Interface edits in a nanobody designed against Gar1

The target was Gar1, a protein of the tRNA/rRNA pseudouridine synthase complex from Haloquadratum.

Target sequence: MQRLGIVTQHVQHLLIARCDSNMKSPPSIGAHAIDESLSTVGRVVDVFGPTSQPYIAITPVETCSPAAILGEKIYAK

Starting nanobody binder, numbered sequentially along the chain: EVQLVESGGGLVQPGGSLRLSCAASGFGDRDVVYGWFRQAPGQEREFVALIEGNSGSTDYSDSAKGRFTISRDNAKNTVYLQMNSLKPEDTGVYFCAALVLDLSPPPVSDEKYWGQGTQVTVSS

Nothing was measured in the laboratory; all structures and binding effects were predicted by computation.

Step 1. The edit was aspartate 59 to asparagine in the binder's CDR2. Asp59 had formed salt bridges with target Arg3 and Lys73 and had rested on target Tyr75, hydrogen-bonding to it. The modelled interaction was essentially unchanged, so the starting design remained the incumbent, the base for further edits. Asn59 lost these polar contacts but stayed against Tyr75 and hydrogen-bonded to the backbone of target Met1, which may have compensated.

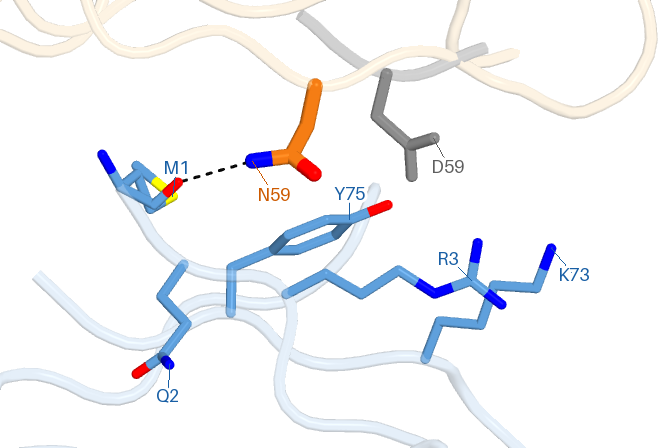
Aspartate 59 to asparagine, with the old side chain gray, the new one orange, and target residues including Met1, Arg3, Lys73 and Tyr75 blue. Only one of the repeated predictions is pictured each time, with dashes for its possible hydrogen bonds; only those that persist from model to model count as bonds in the text.

Step 2. Two CDR1 edits were combined, aspartate 31 to tyrosine and valine 33 to leucine. Asp31 had formed a salt bridge with target Lys77, and Val33 had lain against target Met1 and Leu38. The pair was expected to hurt binding and was dropped. No reliable binding geometry emerged; the lost charge or the added bulk could have been responsible.

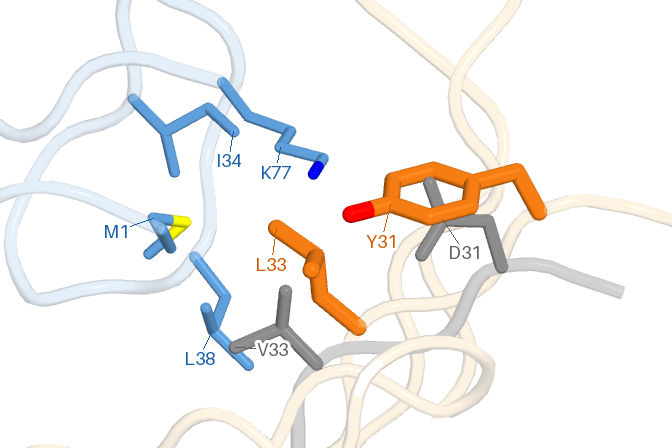
Aspartate 31 to tyrosine and valine 33 to leucine, with target Met1, Ile34, Leu38 and Lys77.

Step 3. This step changed aspartate 59 to methionine and, in CDR3, aspartate 110 to leucine. Asp59 had engaged target Arg3, Lys73 and Tyr75, whereas Asp110 had only grazed target Leu38, Ser39 and Thr40. Predicted binding weakened, and the incumbent stood. The variant could not be placed with confidence. Since Asn59 had been tolerated, losing the charge at 59 seemed an insufficient explanation.

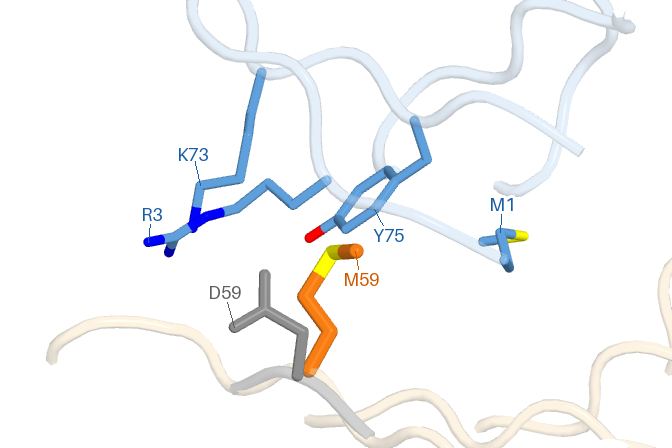
Aspartate 59 to methionine, overlaid on the incumbent's pose, with target Met1, Arg3, Lys73 and Tyr75.

Step 4. The edits were aspartate 31 to tryptophan and lysine 112 to histidine. Asp31 had paired with target Lys77, while Lys112 in CDR3 had contacted target Leu38 and hydrogen-bonded to the target's Ser39 and Ser37 backbone. The modelled interaction got weaker, and neither edit was kept. With the pose uncertain, disruption of either polar site was only a possible cause.

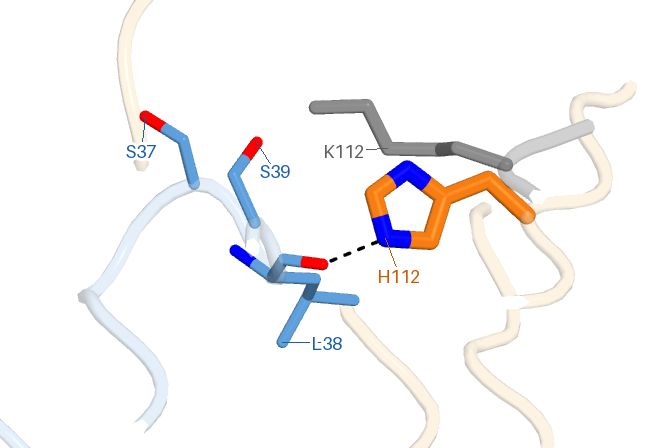
Lysine 112 to histidine, with target Ser37, Leu38 and Ser39.

Step 5. A single CDR1 edit changed glycine 35 to tryptophan, at a position in marginal contact with target Leu38. It was expected to hurt and was discarded. The model gave no dependable pose, but a large indole may not have fitted where there had been no side chain.

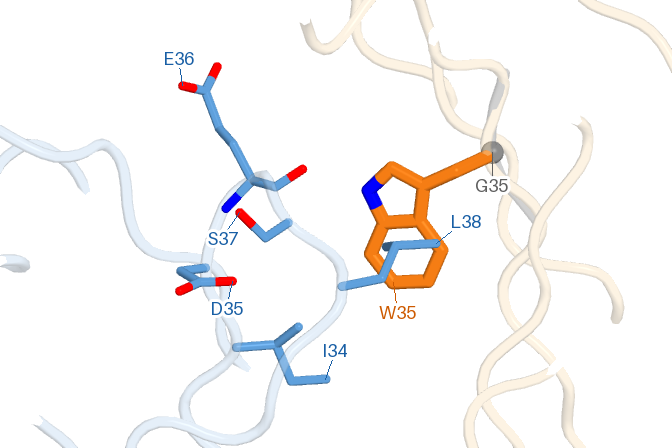
Glycine 35 to tryptophan, overlaid on the incumbent's pose, with target Ile34 through Leu38.

Step 6. Valine 33 to lysine was paired with aspartate 102 to arginine. Val33 had sat against target Met1 and Leu38, and Asp102 in CDR3 had brushed target His32. Predicted binding fell below that of the incumbent, which was retained. The new contacts were unresolved. Added positive charge near hydrophobic residues and target Lys77 was a plausible liability.

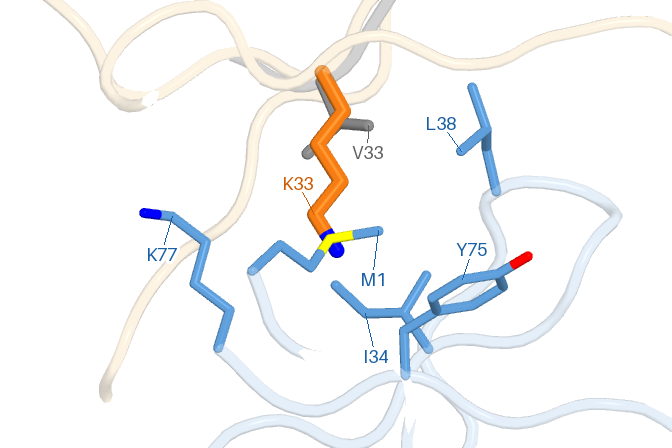
Valine 33 to lysine, overlaid on the incumbent's pose, with target Met1, Ile34, Leu38, Tyr75 and Lys77.

Step 7. In CDR3, alanine 97 to tyrosine accompanied aspartate 102 to asparagine. The old residues had made only glancing contact with target Leu38 and His32, respectively. The computed interaction weakened, and both edits were set aside. No trustworthy pose was obtained, although crowding near Leu38 was again conceivable.

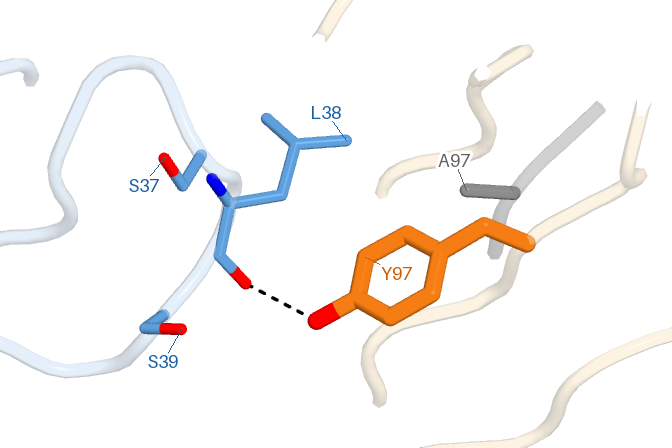
Alanine 97 to tyrosine, with target Ser37, Leu38 and Ser39.

Step 8. The edits were glutamate 52 to aspartate in CDR2 and valine 108 to glutamate in CDR3. Glu52 had lain against target Met1 and Lys77, hydrogen-bonding to the former's backbone and forming a salt bridge with the latter. Val108 had skimmed target Val61. The modelled interaction got much stronger, and the variant became the incumbent. Asp52 preserved the glutamate's contacts, and binder Val33 reached Lys77. However, Glu108 sat near the like charge of target Glu62, and binder Asp31 lost its salt bridge. The shorter acid may have held its partners with less loss of flexibility, but the contacts did not explain so large a gain, and neither edit was tested alone.

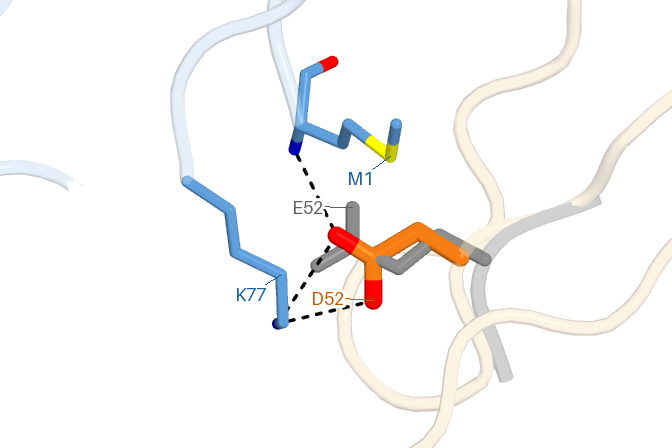
Glutamate 52 to aspartate, with target Met1 and Lys77.

Step 9. This step changed aspartate 31 to methionine and aspartate 52 to proline. Both acids had touched target Lys77, with Asp52 supplying a salt bridge and also bonding to the target's Met1 backbone. The edits were expected to hurt badly and were not carried forward. No reliable pose remained. Both negative charges beside Lys77 were gone, and proline may also have distorted CDR2.

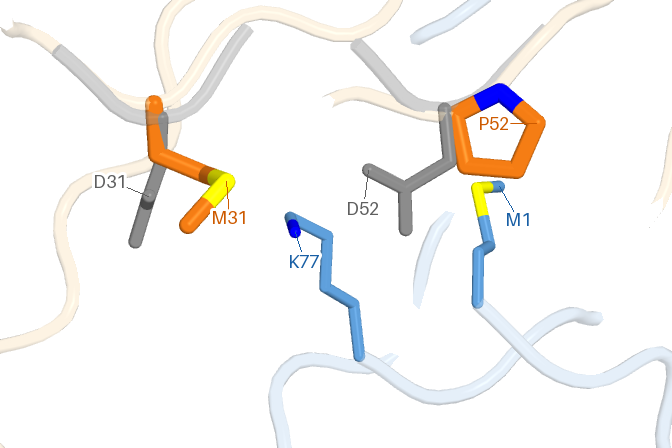
Aspartate 31 to methionine and aspartate 52 to proline, overlaid on the incumbent's pose, with target Met1 and Lys77.

Step 10. The sole edit was leucine 99 to arginine in CDR3, where the leucine had nestled against target Ile34 and Leu38. The modelled interaction got weaker, leaving the incumbent in place. Arg99 kept Leu38 and hydrogen-bonded to target Thr40 but lost Ile34. Binder Leu101 also left Ile34, and binder Val33 left Leu38. The new polar bond apparently did not repay the lost hydrophobic packing.

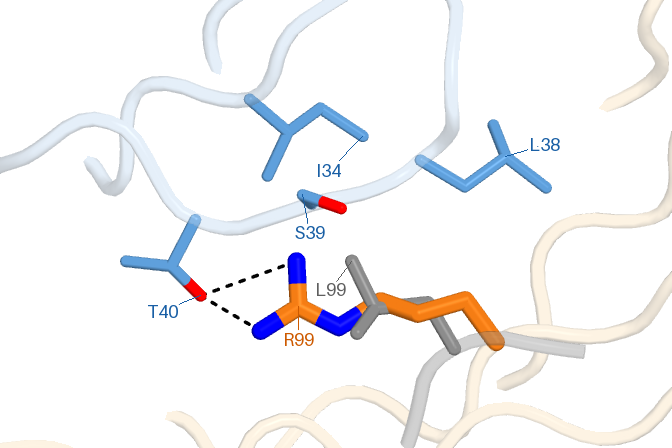
Leucine 99 to arginine, with target Ile34, Leu38, Ser39 and Thr40.

Step 11. Leucine 99 to arginine was repeated alongside proline 105 to leucine. Leu99 had contacted target Ile34 and Leu38, and Pro105 in CDR3 had lightly touched target Arg43. This combination was also expected to hurt and was dropped. Arg99 hydrogen-bonded to the target's Thr40 and Leu38 backbone, and the Leu105 backbone bonded to Arg43. The hydrophobic losses of step 10 recurred, suggesting that they outweighed the extra hydrogen bonds.

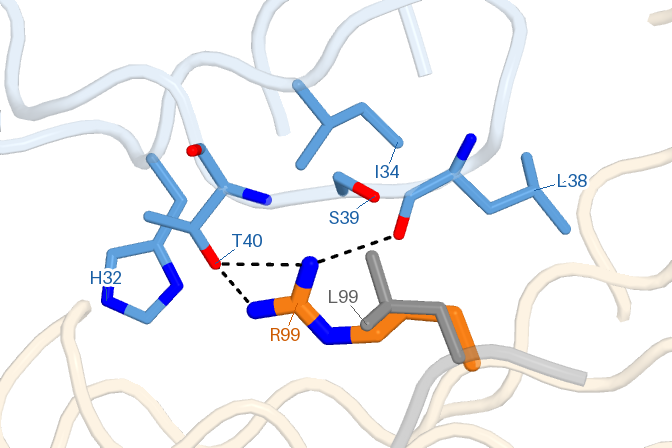
Leucine 99 to arginine, with target His32, Ile34, Leu38 and Thr40.

Step 12. The edit was leucine 101 to valine in CDR3. Leu101 had rested against target Ile34 and Lys77. Predicted binding strengthened, making this variant the incumbent. Val101 kept Lys77 and exchanged Ile34 for target His32. Binder Asp31 regained its salt bridge to Lys77, although binder Val33 lost target Leu38. The smaller side chain may have let the loops settle better around the lysine.

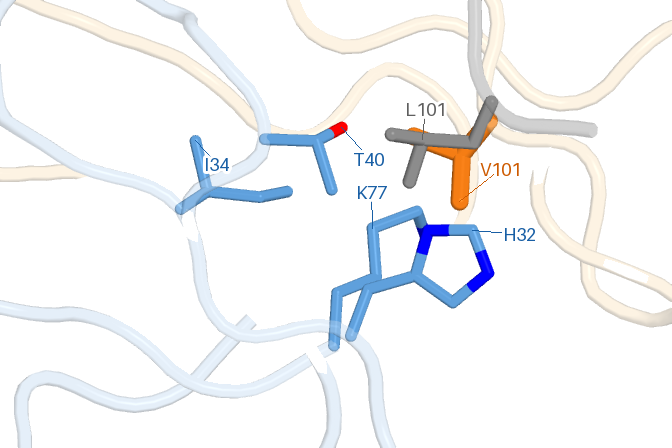
Leucine 101 to valine, with target His32, Ile34, Thr40 and Lys77.

Step 13. In CDR2, aspartate 52 to phenylalanine was combined with serine 55 to aspartate. Asp52 had linked the target's Met1 backbone and Lys77, while Ser55 had scarcely reached Met1. The modelled interaction got far weaker, and the incumbent stayed. Phe52 lay against target Met1, Gln2 and Tyr75 without the aspartate's polar bonds. Asp55 bonded to the Met1 backbone, but binder Val33 and Leu50 lost their packing there. The ring probably disturbed this site as well as removing a salt bridge, though its effect was not isolated.

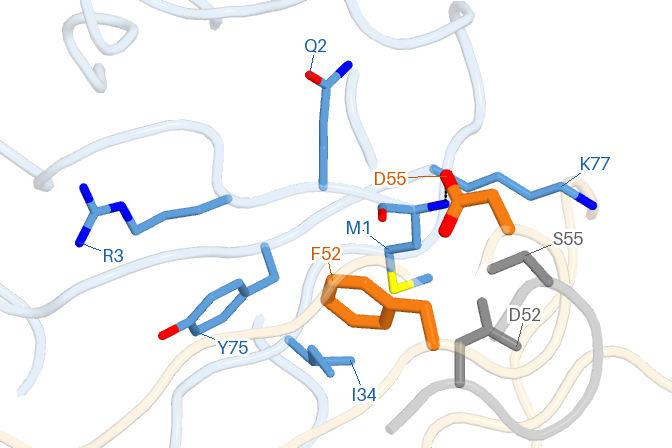
Aspartate 52 to phenylalanine and serine 55 to aspartate, with target residues including Met1, Gln2, Tyr75 and Lys77.

Step 14. The edits were serine 57 to glycine and valine 101 to tyrosine. Ser57 in CDR2 had grazed target Met1, and Val101 had contacted target His32 and Lys77. A large loss of predicted binding ruled the pair out. Gly57 made no persistent contact, Tyr101 kept the valine's partners, and binder Asp31 lost its salt bridge. This fitted a preference for a compact residue at 101, but glycine could also have loosened CDR2.

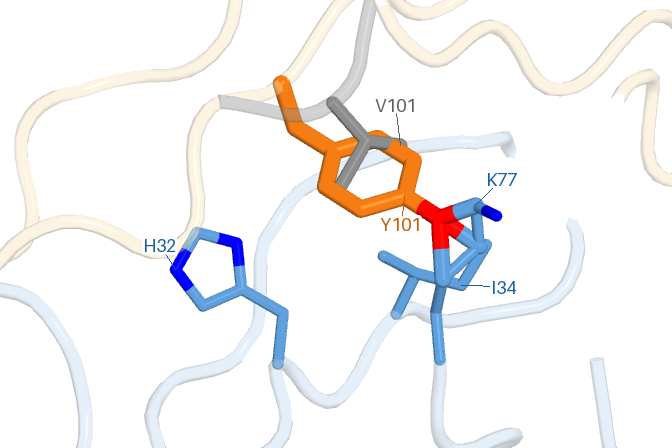
Valine 101 to tyrosine, with target His32, Ile34 and Lys77.

Step 15. Aspartate 59 to isoleucine came with leucine 103 to tyrosine. In the incumbent, Asp59 had touched and hydrogen-bonded to target Tyr75, and the backbone of Leu103 in CDR3 had bonded to target Arg43. The edits were expected to make little difference and were not adopted. Ile59 lay against target Met1 and Tyr75 and Tyr103 against target His32, while binder Asp52 lost its bond to Met1. New packing may have offset the lost hydrogen bonds.

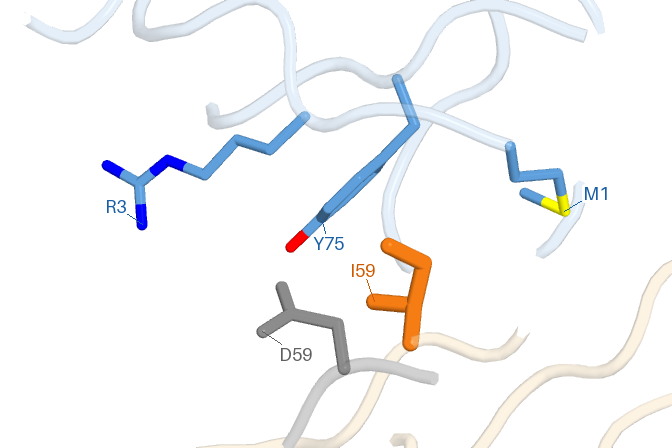
Aspartate 59 to isoleucine, with target Met1, Arg3 and Tyr75.

Step 16. This step changed aspartate 52 to glutamate and glutamate 108 to arginine. Asp52 had engaged target Met1 and Lys77, and Glu108 had been close to target Glu62. The computed interaction weakened sharply, so the incumbent was kept. Glu52 retained the hydrogen bond and salt bridge but not the close packing, and Arg108 only brushed target Thr40 and Val61. The result supported the Asp52 and Glu108 pairing of step 8, again without separating their contributions.

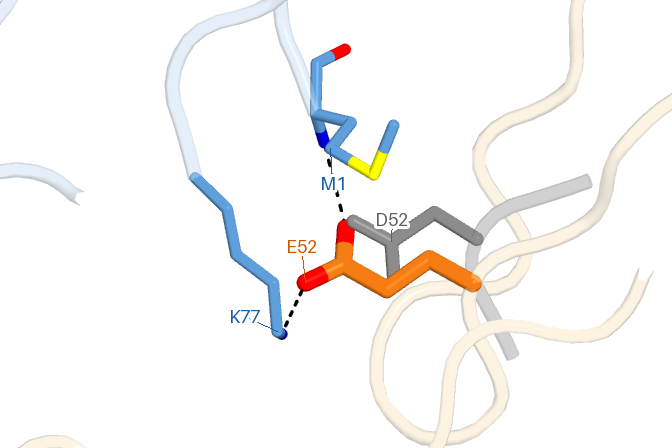
Aspartate 52 to glutamate, with target Met1 and Lys77.

Step 17. Aspartate 52 to threonine was paired with alanine 97 to leucine. Asp52 had bonded to target Met1 and Lys77, and Ala97 had been at the fringe of target Leu38. The pair was expected to hurt greatly and was discarded. The binder's placement was uncertain. Loss of the acid fitted steps 9 and 13, while excess bulk at 97 fitted step 7.

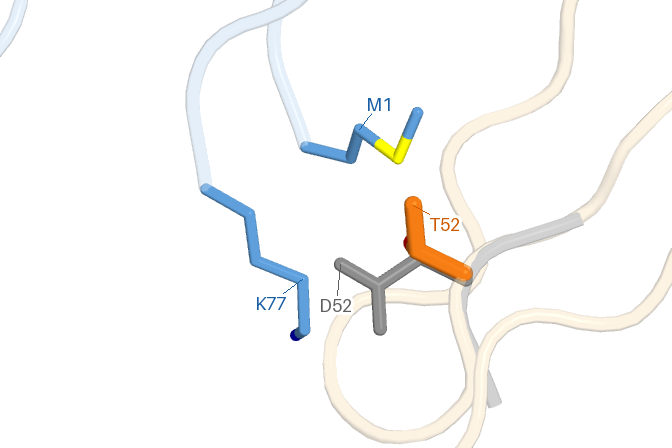
Aspartate 52 to threonine, overlaid on the incumbent's pose, with target Met1 and Lys77.

Step 18. The edits, both in CDR3, were proline 105 to alanine and lysine 112 to glutamine. Pro105 had grazed target Arg43, while Lys112 had lain against target Leu38 and bonded to the target's Ser39 and Ser37 backbone. The modelled interaction got stronger, and both edits entered the incumbent. Gln112 hydrogen-bonded to the backbones of Ser37 and Leu38, and Ala105 remained peripheral. Binder Val33 regained Leu38, and binder Leu103 reached target Lys77. The amide may have suited this stretch of backbone, or removing the proline may have relaxed the loop.

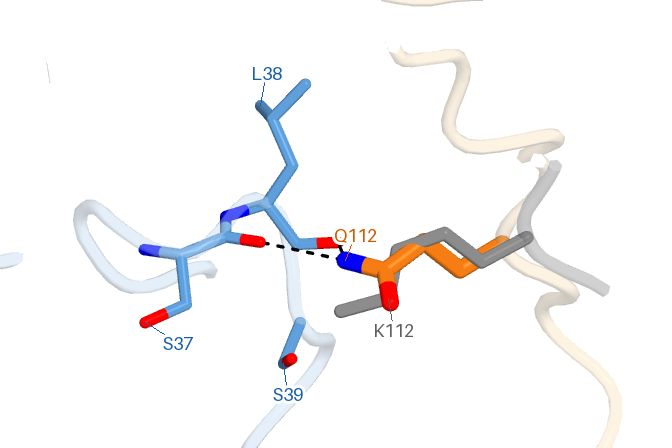
Lysine 112 to glutamine, with target Ser37, Leu38 and Ser39.

The best design came from step 18 and differed from the start at Asp52, Val101, Ala105, Glu108 and Gln112. Its interface was modelled with confidence, and its predicted binding was far stronger than that of the starting design.

Final sequence: EVQLVESGGGLVQPGGSLRLSCAASGFGDRDVVYGWFRQAPGQEREFVALIDGNSGSTDYSDSAKGRFTISRDNAKNTVYLQMNSLKPEDTGVYFCAALVVDLSAPPESDEQYWGQGTQVTVSS

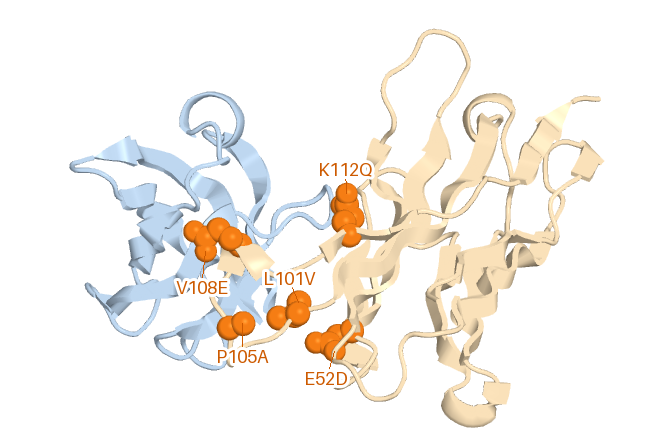
The whole final complex, with the target pale blue, the binder pale orange and the side chains that differ from the start as orange spheres.

Overall, the predictions favored a short acid at binder position 52, linking the target's Met1 backbone and Lys77, together with glutamate at 108, which finally rested against target Val61. They favored hydrophobic cover for target Leu38 and its surroundings from binder Val33, Leu99 and the unedited framework residue Phe37. A compact valine at 101 suited target His32 and Lys77, and glutamine at 112, tested only with alanine at 105, suited the target's Ser37 and Leu38 backbone. Binder Asp31 and Asp59 met the target's basic residues, although the charge at 59 appeared dispensable.

The predictions disfavored tryptophan at binder position 35 and arginine at 99. On the less direct evidence of paired edits, they also argued against replacing Asp52 and against larger side chains at 31, 33, 97 and 101.